Fitting an antibody to archaeal elongation factor 1-beta

A glutamate, flanked by two other acidic residues, sits on a strand of archaeal elongation factor 1-beta, our target. Nearby are valine, phenylalanine, leucine and isoleucine side chains, so an antibody meets both charge and hydrophobic surface here.

The target sequence is: MAKVGVVYKVYPKQDVDADTLMGKIKSELSPVSISAEDIAFGIKVIKAFFTYDDSEQGSSTMEEKLNGIDGVAQVEVDEESLI

The starting antibody Fv is: VH: EVQLVESGGGLVQPGGSLRLSCAASGFTLKDYEMNWVRQAPGKGLEWVGEIRTIRLKGTTHYAESVKGRFTISRDDSKNSLYLQMNSLKTEDTAVYYCARFLRIVKESDNTEPPSEPWGQGTTVTVSS VL: DIVMTQTPLSLSVTPGQPASISCKSSQSLLDSLGFTYLNWVLQKPGQSPQRLIYEASNRDSGVPDRFSGSGSGTDFTLKISRVEAEDVGVYYCMQYRDLYTFGQGTKLEIK

The predicted pose of the binder on its target:
């Protein structure tokens, strides 16, 4: 059975500490891996890798969950692949 | 059996146009980003461009050497990928491959990754 | 753009002897999640290219264990412990961290 791997970019709201937000995402949603990246002038984006069974509902639901975490400004799907 | 088959190559004069097709079988094209790669006679491989899945809005990216002249499109209902080539130059002479590349190959050491098939290629010759 | 530089560009090897191919990237291919965006691709004479190694060090299905990939960051190596006649062809490294870029290729021949 193939799995779907998805990397999300999660942008913190202004004045939200990226490391604190990463901790919330890690504790609430249990990504396979998660990290922060500098994108410019001390601004960070969070990258989080999740896997799902081959189901569109799982991926769509996670995007909604990420957007619902306090401190999240925007969520993008960065990469998606059957693995 | 996963397979990619290119077609539409031929001889064209500089300034002309060609449209290449890539037919996919054995897998569902809509689930994958797709790529075009070319190889000039006696030369190495050169990436031409990508088209992402519809979930990622079908976004395309191109090598600088072809930007503005080439357009990648997909028709997932026909399981087909296309390369429209305009304003062709002699430097565009090459064998053109379509290929399926994966940016996320596996989650763990115990999973076998999906394949990255290439087509057999179609030859484009641009000469006067 | 990430530039990929291969050395040597041509390699002639006595059967049974080892071969080593180097690939250097102009930028790190290791991301913050721990992915290394480097594949090795072989194009045998008269054939389409095929993936040999993914994520720098993992052999693709059906690839003999005499092939091994190593490296991290910007410096990568493909080794063949004992070259066989079927190994002839052109070997490319390919980065996929920022779009896609191939090295120039290394032609492996048997002498």
């Amino acid at each position: 059975m193939a799995k779907v791997g998805v990397v999300y970019k999660v942008y913190p709201k202004q004045d939200v500490d990226a490391d604190t937000l990463m901790g919330k995402i890690k504790s609430e949603l249990s990504p396979v891996s998660i990290s922060a990246e500098d994108i410019a002038f001390g601004i960070k984006v969070i990258k989080a890798f999740f896997t799902y069974d081959d189901s569109e509902q799982g991926s769509s639901t996670m995007e909604e969950k990420l957007n619902g975490i306090d401190g999240v400004a925007q969520v993008e799907v960065d990469e998606e692949s059957l693995i | 059996e996963v397979q990619l088959v290119e077609s539409g190559g031929g001889l064209v004069q500089p300034g002309g146009s060609l449209r290449l097709s890539c037919a996919a079988s054995g897998f569902t094209l809509k689930d994958y980003e797709m790529n075009w790669v070319r190889q000039a006679p006696g030369k190495g491989l050169e990436w031409v461009g990508e088209i992402r899945t519809i979930r990622l809005k079908g976004t395309t990216h191109y090598a600088e050497s072809v930007k503005g002249r080439f357009t990648i499109s997909r028709d997932d209902s026909k399981n087909s990928l296309y390369l429209q080539m305009n304003s062709l130059k002699t430097e565009d002479t090459a064998v053109y491959y379509c290929a399926r590349f994966l940016r996320i190959v596996k989650e763990s050491d115990n999973t076998e990754p999906p394949s990255e098939p290439w087509g057999q290629g179609t030859t484009v010759t641009v000469s006067s | 753009d990430i530039v990929m530089t291969q050395t040597p560009l041509s390699l002639s090897v006595t059967p049974g002897q080892p071969a080593s191919i180097s690939c250097k990237s102009s930028q790190s291919l290791l991301d913050s999640l721990g992915f290394t965006y480097l594949n090795w691709v072989l194009q045998k004479p008269g054939q389409s290219p095929q993936r040999l190694i993914y994520e720098a060090s993992n052999r693709d299905s059906g690839v003999p264990d005499r092939f091994s990939g190593s490296g991290s960051g910007t410096d990568f190596t493909l080794k063949i412990s004992r070259v066989e006649a079927e190994d002839v062809g052109v070997y490319y490294c390919m980065q996929y961290r920022d779009l896609y870029t191939f090295g120039q290729g290394t032609k492996l021949e048997i002498k």

Every structure and effect on binding described here comes from computation, not experiment. Numbering is sequential along each chain, and antibody residues are marked heavy or light. Each mutant is made from, and compared with, the best design so far, called the current lead.

Heavy Glu107, in CDR-H3, forms a salt bridge with target Lys3 and rests against Thr51. Is heavy p.Glu107Leu an upgrade?

Prediction: No, more of a sidegrade. Leucine gives up both contacts and lies against target Ile83, a trade that seems to come out even. The starting design remains the current lead.

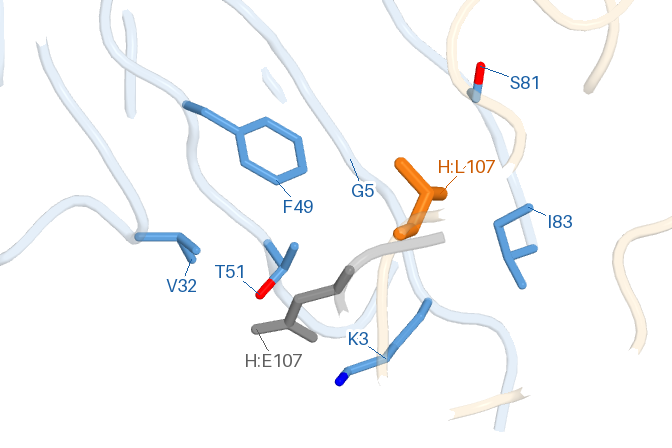
Heavy p.Glu107Leu is shown with the old side chain gray, the new one orange, and target residues, including Lys3, Thr51 and Ile83, blue. Throughout, dashed lines are the polar contacts of just the one model drawn; the description keeps to bonds found in a majority of the models.

Heavy Ile104, in CDR-H3, touches target Phe49, Glu79, Ser81 and Ile83, with a backbone hydrogen bond to Ser81. Does heavy p.Ile104Ala sacrifice binding strength?

Prediction: Yes, a great deal of strength is sacrificed. No reliable bound arrangement emerges, so new contacts cannot be read. Alanine is probably too small to fill this space.

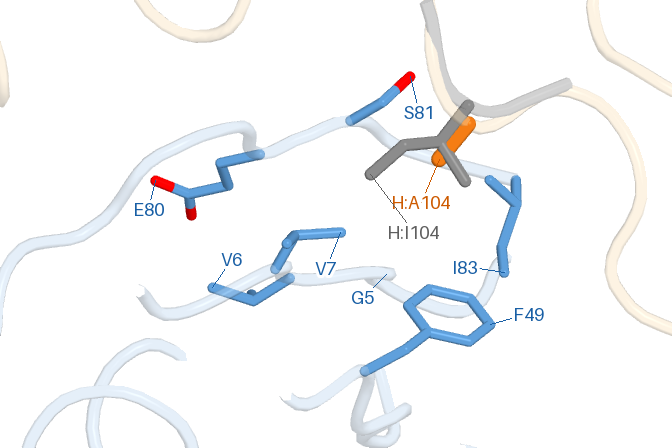
Heavy p.Ile104Ala is overlaid on the earlier pose near target Phe49, Ser81 and Ile83.

Heavy Arg55, in CDR-H2, hydrogen-bonds to target Ser59 and forms salt bridges with Glu63 and Glu80. Light Phe35, in CDR-L1, leans on target Phe49. For heavy p.Arg55Tyr + light p.Phe35Trp, which way does binding move, if at all?

Prediction: Steeply downward. The antibody's placement becomes uncertain. Losing a positive charge between two glutamates could be responsible, as could the bulkier tryptophan, and this mutant cannot separate them.

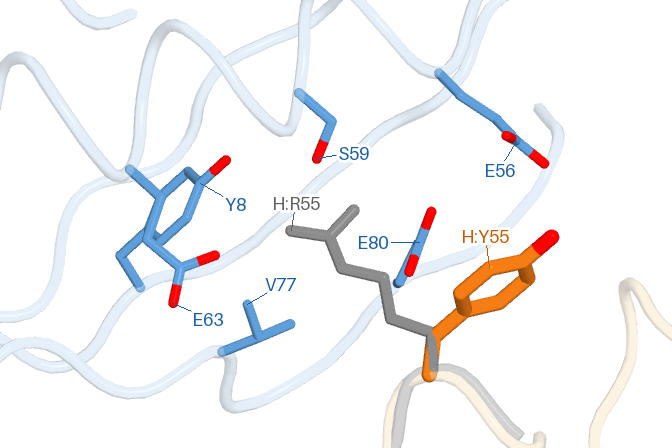
Heavy p.Arg55Tyr is overlaid on the earlier pose near target Ser59, Glu63 and Glu80.

Light Leu33, in CDR-L1, nestles among target Val7, Ser33, Ile34 and Lys47. Is light p.Leu33Tyr an upgrade?

Prediction: No, a large downgrade. The complex cannot be modelled with confidence. A long, rigid ring may not fit where leucine does.

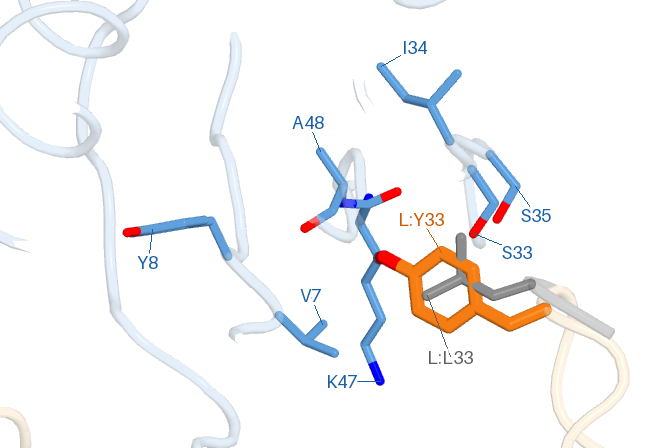
Light p.Leu33Tyr is shown with target Val7, Ser33, Ile34 and Lys47.

Heavy Ile104 still spans target Phe49, Glu79, Ser81 and Ile83. Does heavy p.Ile104Leu sacrifice binding strength?

Prediction: No, strength improves, and this mutant becomes the current lead. Leucine keeps touching target Glu79 and Ser81, exchanges Phe49 and Ile83 for Gly5 and Val7, and loses the backbone hydrogen bond. Among other shifts, heavy Pro114 reaches target Leu82 as heavy Asp31 slips off it. Leucine is the same size as isoleucine but branches one carbon farther out, which may seat it better against the strands.

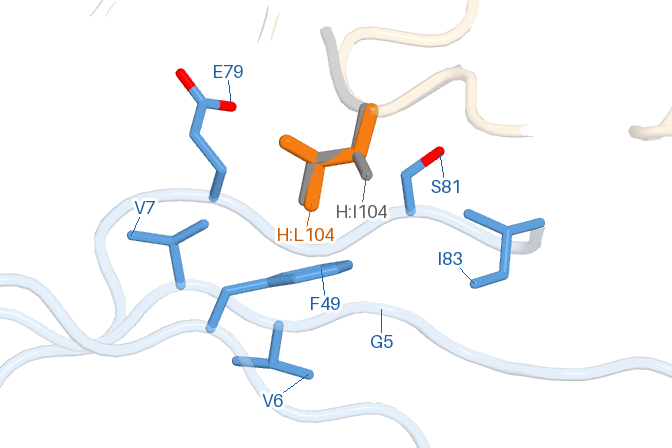
Heavy p.Ile104Leu is shown with target Gly5, Val7, Phe49, Glu79 and Ser81.

Heavy Leu56, in CDR-H2, touches only target Val77. For heavy p.Leu56Phe, what is the direction of any change in binding?

Prediction: Upward, and the replacement is carried forward. The ring lies along target Val77, Asp78, Glu79 and Glu80. Heavy Leu104 leaves target Gly5 but gains the backbone hydrogen bond to Ser81. Even acidic residues offer backbone and methylene groups, and a flat ring probably covers these better.

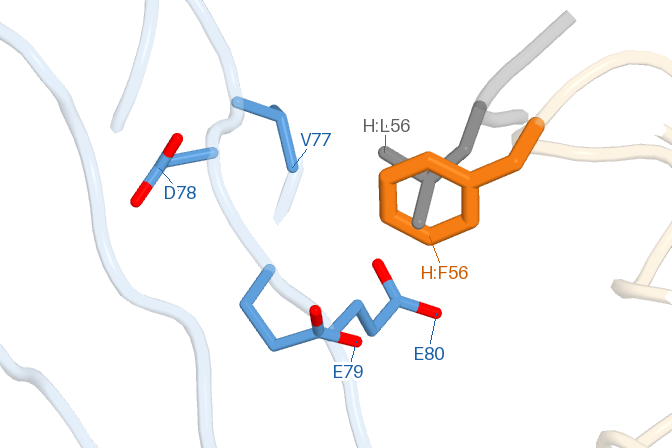
Heavy p.Leu56Phe is shown with target Val77, Asp78, Glu79 and Glu80.

Light Leu33 now has a backbone hydrogen bond to target Ser33, while still lying among Val7, Ile34 and Lys47. Is light p.Leu33Phe an upgrade?

Prediction: No, a severe downgrade, with no trustworthy docking. Since phenylalanine fares badly just as tyrosine does, the ring itself is a likelier obstacle than the hydroxyl.

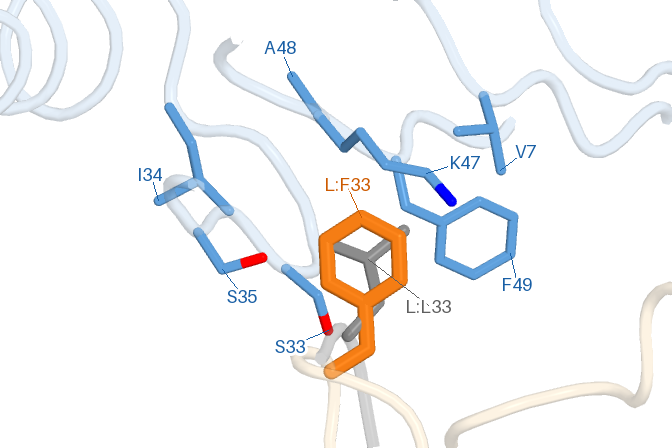
Light p.Leu33Phe is shown with target Val7, Ser33, Ile34 and Lys47.

Heavy Pro113, in CDR-H3, only grazes target Ile83. Does heavy p.Pro113Tyr sacrifice binding strength?

Prediction: Yes, and heavily. Tyrosine finds no lasting partner, and backbone hydrogen bonds disappear between heavy Leu104 and target Ser81 and between light Leu33 and target Ser33. Proline restricts the backbone, so it may matter by shaping the loop.

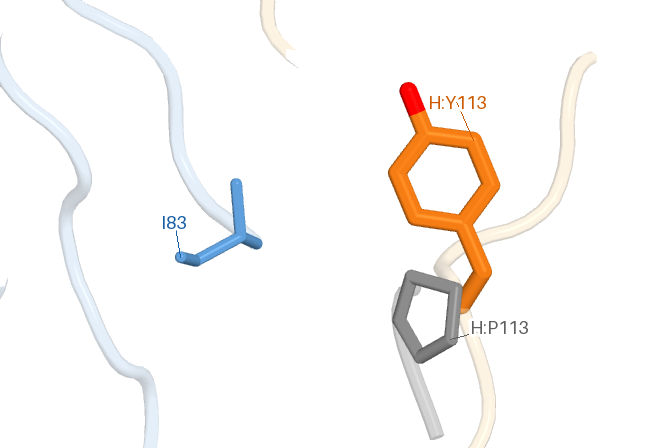
Heavy p.Pro113Tyr is shown with target Ile83.

Heavy Phe56 covers the target strand from Val77 to Glu80. For heavy p.Phe56Tyr, which way does binding move, if at all?

Prediction: Sharply downward. The model settles on no convincing complex. The only addition is a hydroxyl, which might crowd the strand or be buried without a partner, but there are no contacts to confirm either idea.

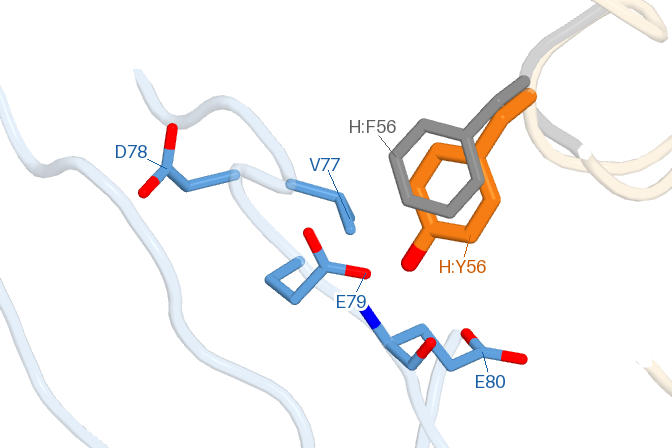
Heavy p.Phe56Tyr is overlaid on the earlier pose near target Val77 through Glu80.

Light Phe35 meets another aromatic residue, target Phe49. Is light p.Phe35Leu an upgrade?

Prediction: No, a major downgrade. Leucine makes no consistent contact with the target, and extra contacts from heavy Asp31 and Leu104 do not compensate. Reaching target Phe49 seems to take the length and flat face of phenylalanine.

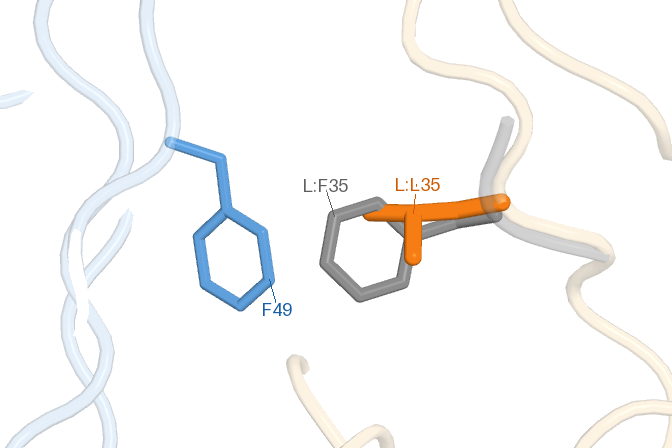
Light p.Phe35Leu is shown with target Phe49.

Heavy Asp31, in CDR-H1, just brushes target Leu82. Heavy Arg103, in CDR-H3, lies against target Glu79 and forms a salt bridge with it. Does heavy p.Asp31Lys + p.Arg103Lys sacrifice binding strength?

Prediction: No, strength improves, and both replacements join the current lead. Heavy Lys31 forms a salt bridge with target Asp54 and rests on Leu82. Heavy Lys103 stays against target Glu79 without the salt bridge. Turning a negative charge positive plausibly suits this acidic surface, although neither replacement is tested alone.

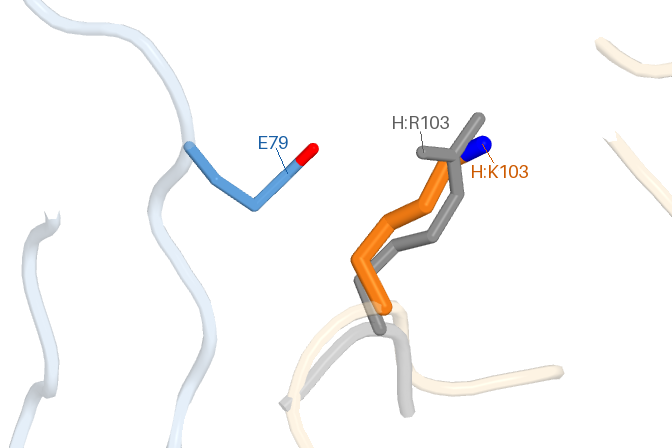
Heavy p.Arg103Lys is shown with target Glu79.

Heavy Lys106, in CDR-H3, makes only glancing contact with target Phe49. For heavy p.Lys106Pro, what is the direction of any change in binding?

Prediction: Downward, as binding deteriorates. Proline touches target Ile83, while heavy Leu104 picks up target Glu80 but loses its backbone hydrogen bond to Ser81. Stiffening the loop here may pull it out of alignment.

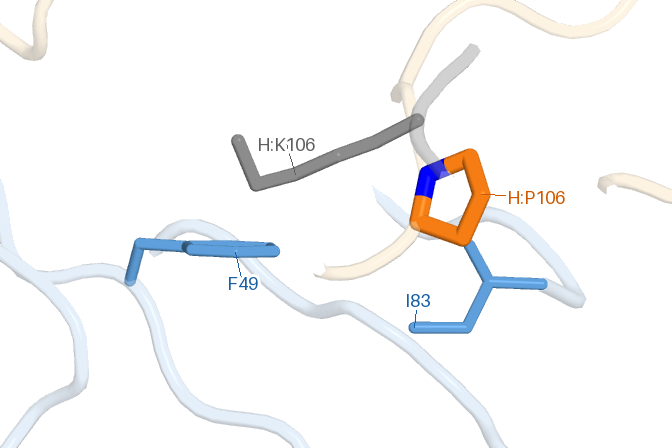
Heavy p.Lys106Pro is shown with target Phe49 and Ile83.

Heavy Pro113 remains at the fringe of the interface, skimming target Ile83. Is heavy p.Pro113Phe an upgrade?

Prediction: No, a downgrade. The ring gains no stable hold. Heavy Leu104 adds contacts but again loses its hydrogen bond to target Ser81, and heavy Pro114 leaves target Leu82. As with tyrosine, the changes elsewhere suggest a structural role for proline.

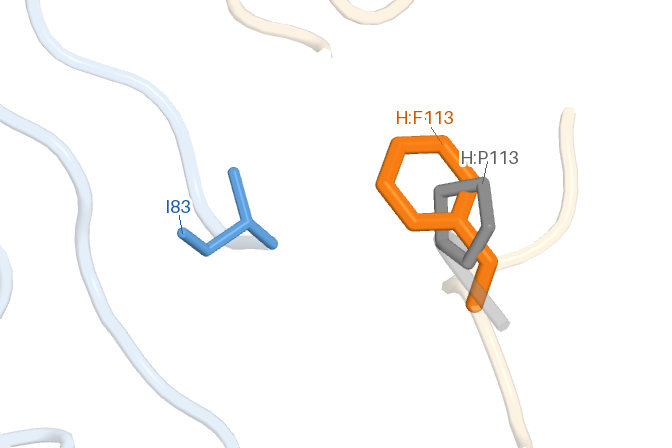
Heavy p.Pro113Phe is shown with target Ile83.

Heavy Leu104 sits against target Val7, Glu79 and Ser81, while light Ser32, in CDR-L1, hydrogen-bonds to target Glu37. Does heavy p.Leu104Phe + light p.Ser32Asp sacrifice binding strength?

Prediction: Yes, much strength is lost. The ring spreads onto target Gly5, Phe49, Glu80 and Ile83 as well, but heavy Pro114 loses target Leu82. Light Asp32 abandons target Glu37 and hardly reaches Ser35. Crowding by the ring, repulsion between the acids, or both could be at fault. Touching more residues does not guarantee a better fit.

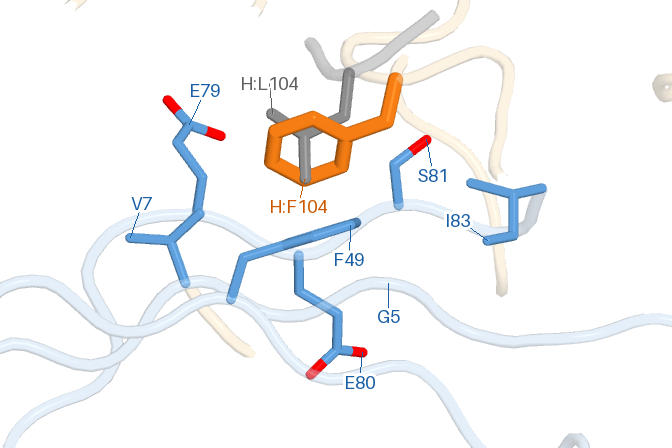
Heavy p.Leu104Phe is shown with target Val7, Phe49, Glu79, Ser81 and Ile83.

In the current lead, heavy Leu104 retains target Val7 and Glu79 and its backbone hydrogen bond to Ser81. For heavy p.Leu104Tyr, which way does binding move, if at all?

Prediction: Far downward. Tyrosine touches target Val7, Phe49 and Glu79 but loses Ser81, and heavy Pro114 again leaves target Leu82. A salt bridge gained between heavy Lys103 and target Glu79 does not rescue it. An aromatic ring appears too bulky here.

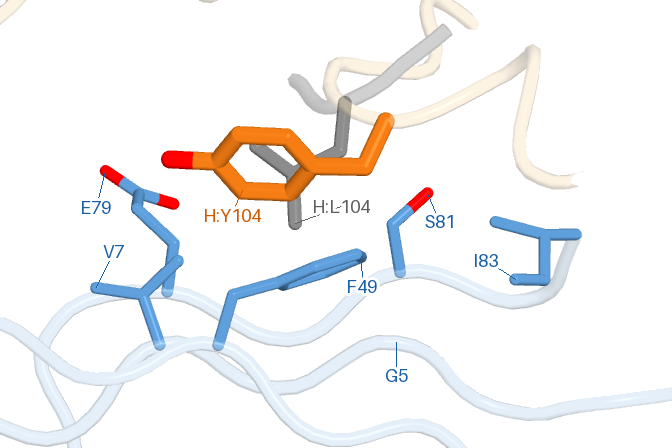
Heavy p.Leu104Tyr is shown with target Val7, Phe49, Glu79 and Ser81.

Light Leu33 occupies the space between target Val7, Ser33, Ile34 and Lys47. Is light p.Leu33Val an upgrade?

Prediction: No, a large downgrade. Valine keeps target Val7 and Lys47 and makes a backbone hydrogen bond to Ser33, but no longer fits snugly against Ser33 and Ile34. It seems too short for a space where rings seem too large.

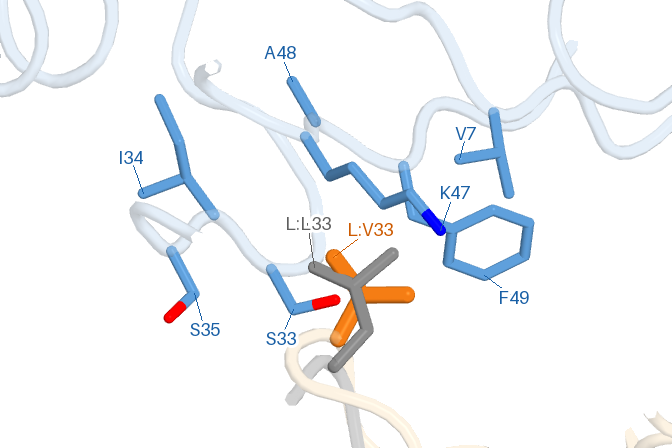
Light p.Leu33Val is shown with target Val7, Ser33, Ile34 and Lys47.

Heavy Phe56 lies along target Val77 to Glu80, and heavy Leu104 meets target Val7, Glu79 and Ser81. Does heavy p.Phe56Tyr + p.Leu104Lys sacrifice binding strength?

Prediction: Yes, severely, and the bound position is left in doubt. Burying a charge near target Val7 could be costly, but the tyrosine alone is already very damaging in an earlier mutant, so lysine's share is unknown.

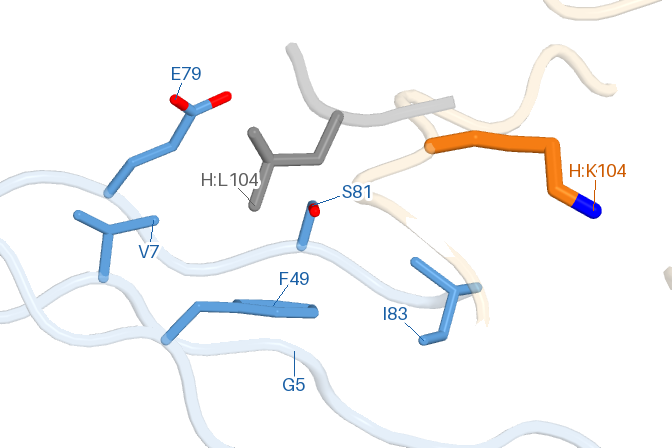
Heavy p.Leu104Lys is overlaid on the earlier pose near target Val7, Glu79 and Ser81.

The best design overall carries heavy p.Asp31Lys + p.Leu56Phe + p.Arg103Lys + p.Ile104Leu, with the light chain unchanged. It is predicted to bind far better than the start, and its modelled interface is moderately confident.

Its sequence is: VH: EVQLVESGGGLVQPGGSLRLSCAASGFTLKKYEMNWVRQAPGKGLEWVGEIRTIRFKGTTHYAESVKGRFTISRDDSKNSLYLQMNSLKTEDTAVYYCARFLKLVKESDNTEPPSEPWGQGTTVTVSS VL: DIVMTQTPLSLSVTPGQPASISCKSSQSLLDSLGFTYLNWVLQKPGQSPQRLIYEASNRDSGVPDRFSGSGSGTDFTLKISRVEAEDVGVYYCMQYRDLYTFGQGTKLEIK

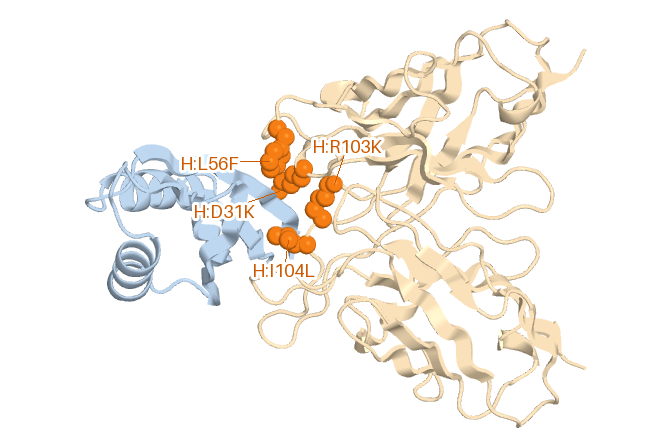
The final complex is shown with the target pale blue, the antibody pale orange, and side chains that differ from the start as orange spheres.

What does this target want from a binder? The predictions favor closely sized hydrophobic side chains against its strands. That means leucine at heavy 104 on target Val7, Glu79 and Ser81, and leucine at light 33 among target Val7, Ser33, Ile34 and Lys47. Phenylalanine is preferred at heavy 56, along target Val77 to Glu80, and at light 35, against target Phe49.

Around these, the favored design meets acids with positive or polar groups: heavy Lys31 with target Asp54, heavy Arg52 and Lys103 with target Glu79, heavy Arg55 with target Glu63 and Glu80, and light Ser32 with target Glu37. Their individual contributions are not isolated. Heavy Tyr32 and Pro114 cover target Leu82, and heavy Pro113 probably supports the loop.

The predictions argue against rings or smaller side chains at either leucine position, tyrosine at heavy 56, leucine at light 35, proline at heavy 106, and aromatic replacements for heavy Pro113.